Researcher: The target is a Treponema protein, the hybrid cluster protein-associated redox disulfide domain-containing protein, or possibly one domain of it: MENQNDIKNQEKTEKPELTKDMLVSTLVAFYPELTEPLMLMGMHCISCFASQMETLEEAAMVHGLNADEVIEDLKDFLHQAEIQNEDK

The starting binder is a nanobody: EVQLVESGGGVVQPGGSLRLSCAASGFTFSKYGMSWVRQAPGKGPEWVSWISSFGIIKFYADSVKGRFTISRDNSKNTLYLQMNSLRPEDTALYYCATDIFNPERAESSSQGTLVTVSS

A model of the two together, with the target as the first chain:
Amino acid sequence: MENQNDIKNQEKTEKPELTKDMLVSTLVAFYPELTEPLMLMGMHCISCFASQMETLEEAAMVHGLNADEVIEDLKDFLHQAEIQNEDK
Amino acid sequence: EVQLVESGGGVVQPGGSLRLSCAASGFTFSKYGMSWVRQAPGKGPEWVSWISSFGIIKFYADSVKGRFTISRDNSKNTLYLQMNSLRPEDTALYYCATDIFNPERAESSSQGTLVTVSS
């Protein structure tokens, strides 16, 4: 159940650029490690209903968040995970 | 030059509270996530909490979840750790760290702030 092993495998895969236009469902499909941070922001069960057609910007707005800040914070999380996966 | 200065530590009884501060300078504080790390006597460093650049994402070690709250004020370049329901096992030197996105730049000297929880 350790998140860091999965993160290392995901880093080797070419992934689309993280943008606020991206559907949340696409975002978690290419960046599954972001599922936990997104849930902590209040985006629970994002893929469970019509939110599959919702962009990250739209989801952020529903939760009273600034989409640009959400993008930067998600990038922070990804960079932190990348640093942990570099050779010691 | 990156500088991180911790404060707010002290001696407190079990069940008590303390609020730690970390004053940052020498870099654009709002561009980086921040962590709290602690080191108890005779033990290695233990990660406590992390907060993203704008504070939207926060993570906590299981040992402190529900008792500690990380926060930041980007207008004051300051990171905080509110520690409630303190226990003797929380006794440690607490220090803050910035996310390291430039491994060629040394992290600033961080002195830490000592928290002692004792009856």

How does it sit?

Modeller: Every structure and binding verdict here comes from prediction, not measurement. Numbering is sequential along each chain, with no antibody scheme. Binder residues S52 to I56 gather around target D73, mostly hydrogen-bonding through their backbone, and S53 also bonds to target D76. Binder I56, I57 and F59 cover a hydrophobic patch that includes target P37, L40, M41, V70 and F77, while binder W50 rests against target D76 and F77.

Researcher: Binder F101 lies against target H79. Is F101P harmful or helpful?

Modeller: Neither, the prediction suggests, so the starting design remains the incumbent. Proline makes no lasting contact with the target, which implies that the contact with H79 contributes little.

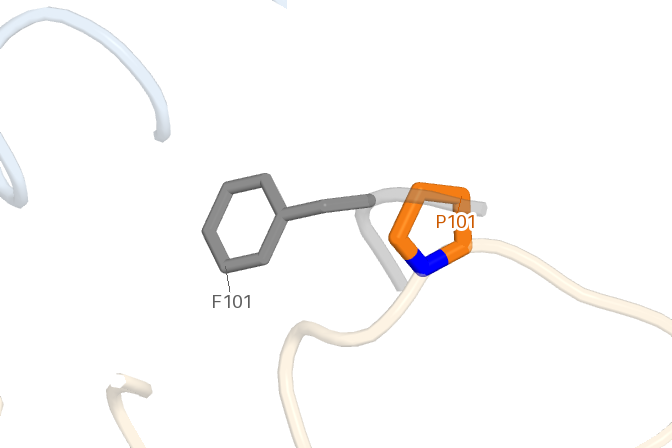
F101P, with the old binder laid onto the new pose and no target residue near enough to draw; close-ups show old side chains gray, new ones orange and target residues blue. Here and below, any dashes link polar atoms that lie close in one sampled model; the text goes by what most predictions agree on, which may be fewer bonds.

Researcher: Binder I57 touches target P37, M41, D73 and L74. Should I expect I57L to leave binding intact, or change it?

Modeller: Expect a change for the better, and I57L joins the incumbent. Leucine keeps target P37 and M41 and trades D73 and L74 for F77, while binder F59 loses target E36. Branching farther from the backbone probably suits this hydrophobic patch.

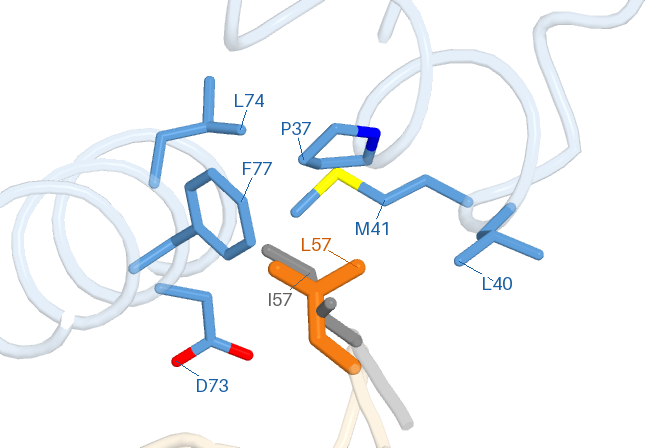
I57L beside target P37, L40, M41, D73, L74 and F77.

Researcher: Binder F54 lies across target E69, E72 and D73, with a backbone hydrogen bond to D73. Does F54H favour binding or disfavour it?

Modeller: Neither, as modelled, so F54 stays. Histidine keeps the same contacts, suggesting that one flat ring can stand in for another.

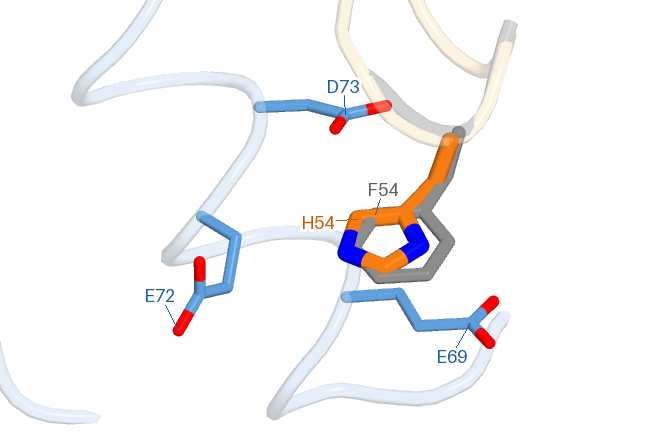
F54H beside target E69, E72 and D73.

Researcher: Binder W50 now touches target D76, F77 and Q80. Is the W50L variant a stronger binder than the incumbent, or a weaker one?

Modeller: A far weaker one, by prediction, so W50 stays. The variant cannot be placed reliably on the target, leaving no new contacts to read. Leucine may be too small to replace the broad indole ring.

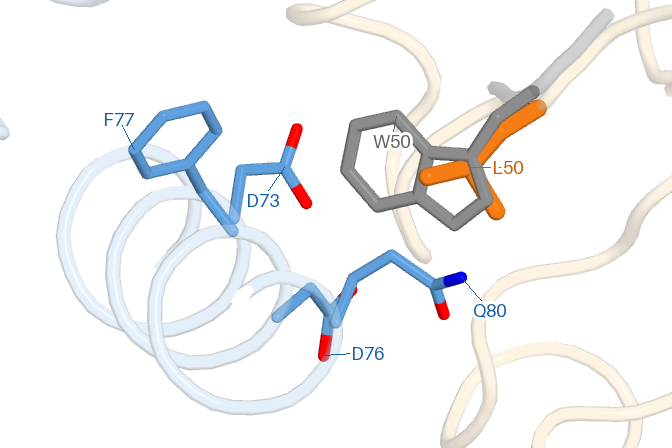
W50L with target D73, D76, F77 and Q80.

Researcher: Binder I56 meets target M41, E69, V70 and D73, and its backbone bonds to D73. What happens if we go with I56L?

Modeller: Predicted binding improves, and L56 is carried forward with L57. Its partners are unchanged, so the contacts don't explain the gain. Leucine may simply fit the same space more comfortably.

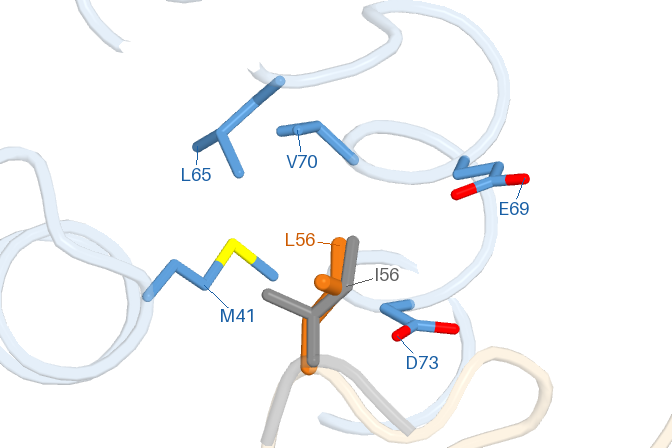
I56L among target M41, L65, E69, V70 and D73.

Researcher: With L56 in place, binder F54 still touches target E69, E72 and D73. Hypothetically, would F54H now make binding worse or better?

Modeller: Neither, as computed, and the incumbent stands. Histidine keeps those contacts and adds a hydrogen bond to target E72, which perhaps only repays the cost of taking water away from both groups.

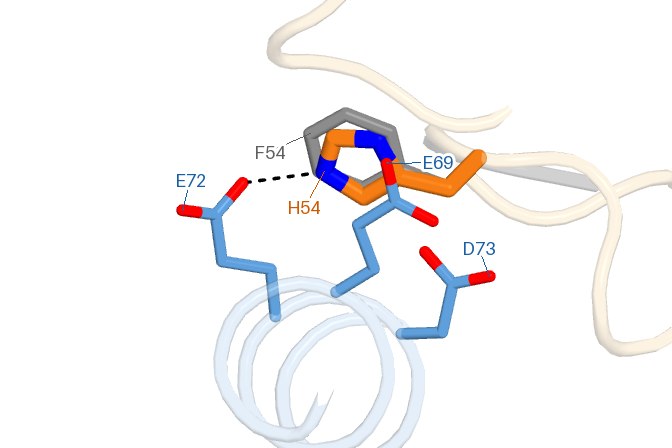
F54H in the L56 background, with target E69, E72 and D73.

Researcher: Those target neighbours of binder F54 are all acidic. Is F54R harmful or helpful?

Modeller: Harmful, according to the prediction, so it is dropped. Arginine keeps the contacts and forms a salt bridge with target E69, and binder S53 gains a hydrogen bond to target D73, so the contacts alone don't explain the loss. A surface salt bridge may be worth less than a rigid ring, since a flexible arginine is costly to hold still.

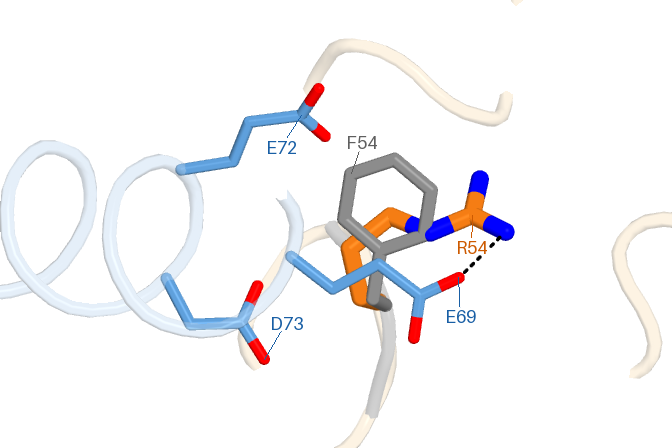
F54R beside target E69, E72 and D73.

Researcher: Binder F54 covers that acidic stretch, and L56 touches target M41, E69, V70 and D73. Should I expect F54N/L56W to leave binding intact, or change it?

Modeller: Expect a large change for the worse; neither mutation is kept. No dependable bound arrangement emerges. Tryptophan may crowd the site, or losing the ring at 54 may hurt, but this variant cannot separate the two.

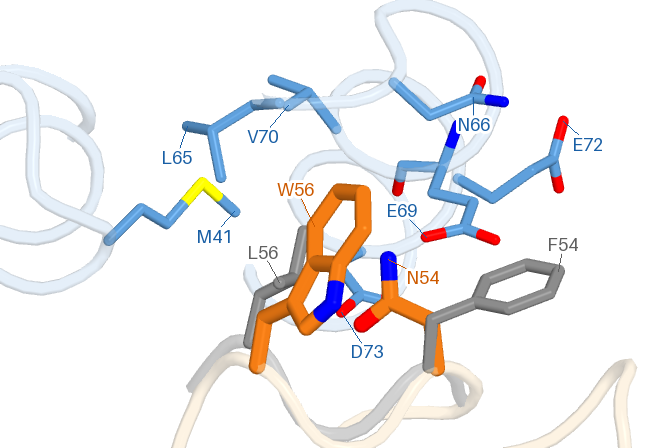
F54N/L56W laid onto the earlier design's pose, with target M41, L65, N66, E69, V70, E72 and D73.

Researcher: Binder G33 only grazes target D76, and binder I100 has no consistent partner. Does G33A/I100T favour binding or disfavour it?

Modeller: The prediction says it favours binding, and both mutations enter the incumbent. A33 now rests against target D76, and T100 brushes target H79. The added methyl may fill a small gap, and threonine may suit the interface edge, but neither can be credited alone.

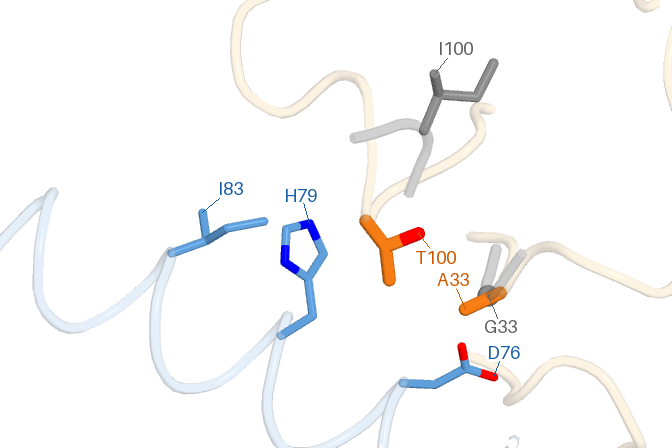
G33A/I100T with target D76, H79 and I83.

Researcher: Binder S52 hydrogen-bonds to target D73 and sits against both D73 and D76. Which better describes the S52Q variant, stronger than the incumbent or weaker?

Modeller: Much weaker, as modelled, so S52 stays. The complex is too uncertain to assign contacts. Serine probably fits a tight space where glutamine, though also able to hydrogen-bond, is too long.

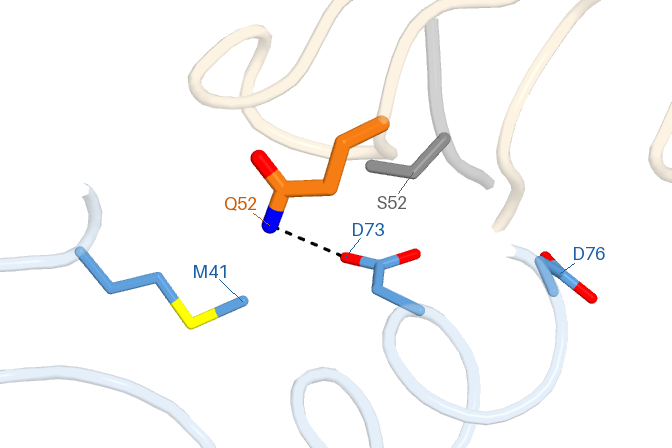
S52Q with target M41, D73 and D76.

Researcher: Binder S53 has backbone hydrogen bonds to target D73 and D76, and its hydroxyl bonds to D76. What happens with S53D?

Modeller: Predicted binding gets far weaker, and the incumbent holds. Aspartate keeps the backbone bonds and touches target D76, but brings negative charge close to E72, D73 and D76. Binder A33 also loses its contact with target D76. Repulsion likely compounds the loss of the hydroxyl.

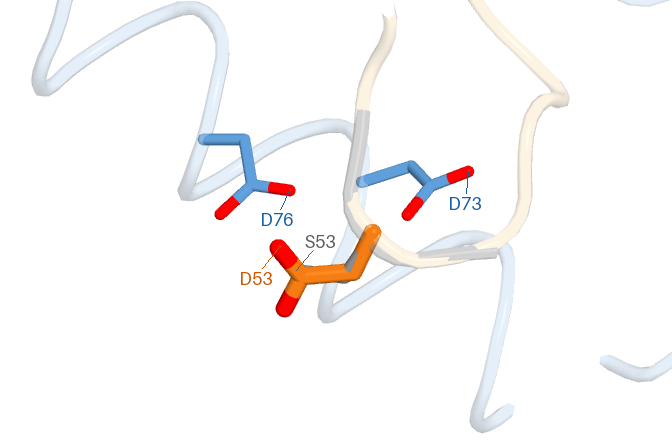
S53D beside target D73 and D76.

Researcher: Binder S53 bonds to those aspartates, while binder F59 leans on target L40 and F77. Would S53K/F59V make binding worse or better?

Modeller: Worse, by prediction, so neither is adopted. Lysine keeps the backbone bonds and forms salt bridges with target E72 and D76, but valine has no stable hold on the target. Lost aromatic packing may outweigh the charge pairing, or lysine may itself be a poor substitute for serine.

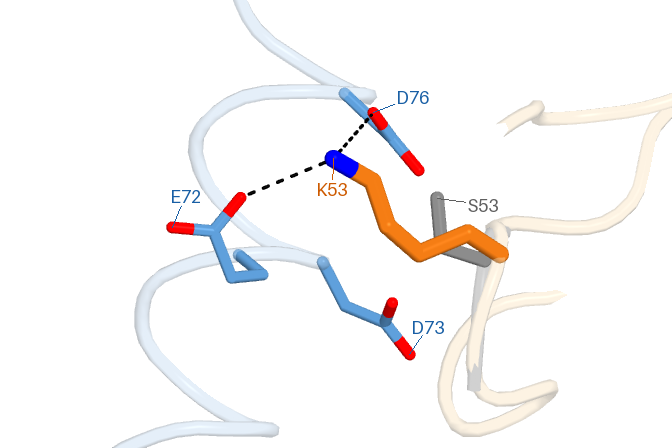
The S53K mutation of S53K/F59V, with target E72, D73 and D76.

Researcher: Back at binder S52, tucked against target D73 and D76, is S52K harmful or helpful?

Modeller: Very harmful, as computed, and serine remains. The variant finds no convincing placement despite its complementary charge. Together with S52Q, that suggests size matters more than charge here.

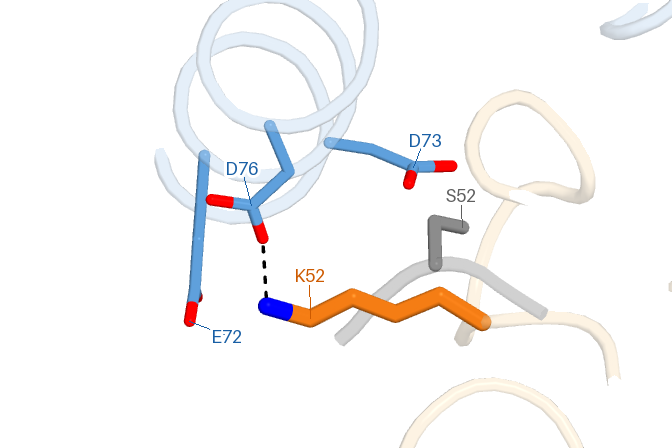
S52K with target E72, D73 and D76.

Researcher: In the incumbent, binder W50 rests on target D76, and binder S53 bonds to target D73 and D76. Should I expect W50Y/S53H to leave binding intact, or change it?

Modeller: Expect it to be far worse, so the incumbent is unchanged. There is no trustworthy bound structure to inspect. A smaller ring at 50, a bulkier residue at 53, or both could be responsible.

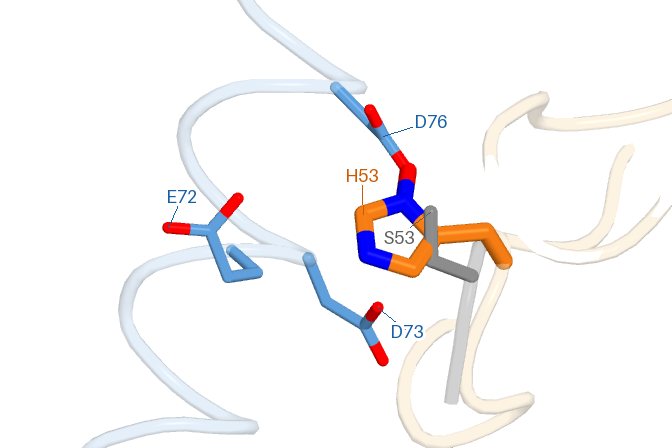
The S53H mutation of W50Y/S53H, with target E72, D73 and D76.

Researcher: Binder L56 nestles among target M41, E69, V70 and D73. Does L56V favour binding or disfavour it?

Modeller: It strongly disfavours predicted binding, so L56 stays. Valine keeps target M41 and D73, including the backbone bond, but no longer reaches E69 or V70. With leucine ahead of isoleucine and far ahead of valine, both reach and branching seem to matter.

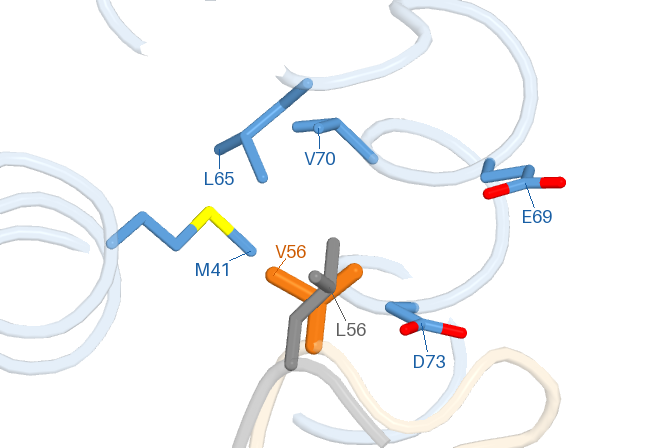
L56V among target M41, L65, E69, V70 and D73.

Researcher: Binder F54 lays its ring on target E69, E72 and D73. Is the F54G variant stronger than the incumbent, or weaker?

Modeller: Weaker, as modelled, and F54 is retained. Glycine keeps only the backbone bond to target D73. Binder S53 swaps its backbone bond to D73 for a side-chain one, and binder L57 loses target F77. The ring probably both covers the helix and steadies the binder's loop.

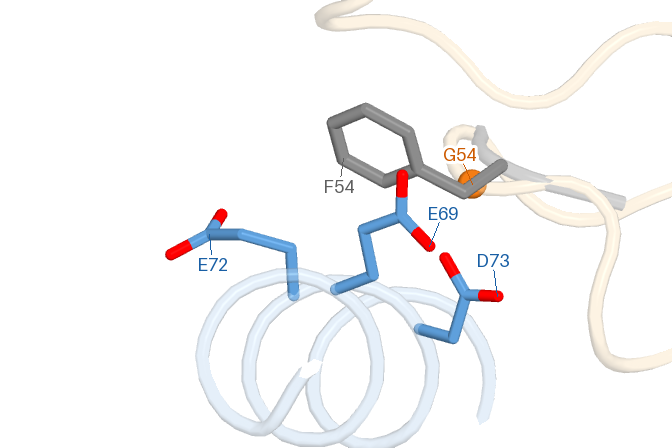
F54G beside target E69, E72 and D73.

Researcher: Which design comes out best overall?

Modeller: The one carrying G33A/I56L/I57L/I100T, which has a confidently modelled interface and is predicted to bind far better than the start: EVQLVESGGGVVQPGGSLRLSCAASGFTFSKYAMSWVRQAPGKGPEWVSWISSFGLLKFYADSVKGRFTISRDNSKNTLYLQMNSLRPEDTALYYCATDTFNPERAESSSQGTLVTVSS

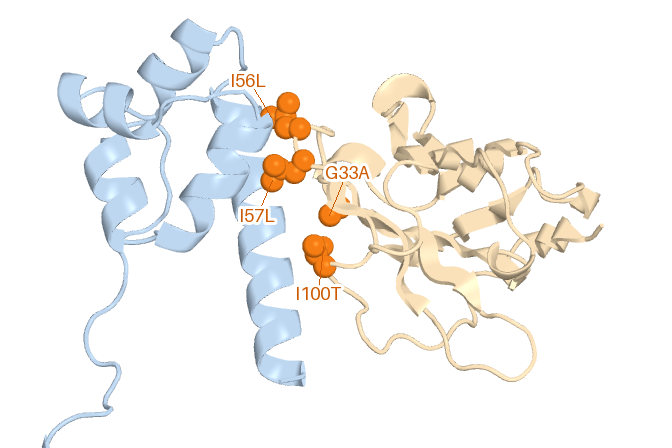
The whole final complex, with the target pale blue, the binder pale orange and side chains that differ from the start as orange spheres.

Researcher: So what does this target want from a binder?

Modeller: The predictions favour a close-fitting loop at binder positions 52 to 56, hydrogen-bonded to target D73 and D76, with small serines at 52 and 53 and a flat ring, phenylalanine or histidine, at 54. They favour leucines at binder 56 and 57 against target P37, M41, V70 and F77, and tryptophan at 50 over target D76. Binder A33 and T100 are supported only as a pair, and the case for binder F59 on target L40 and F77 also rests on a double mutation. The ring at binder 101 appears dispensable.

They argue against long side chains at binder 52, negative charge at 53, stripping the ring from 54, and shrinking 50 or 56. Although the site is acidic, every variant that adds lysine or arginine is predicted to bind worse, even where salt bridges form, so shape looks a better guide here than opposite charge.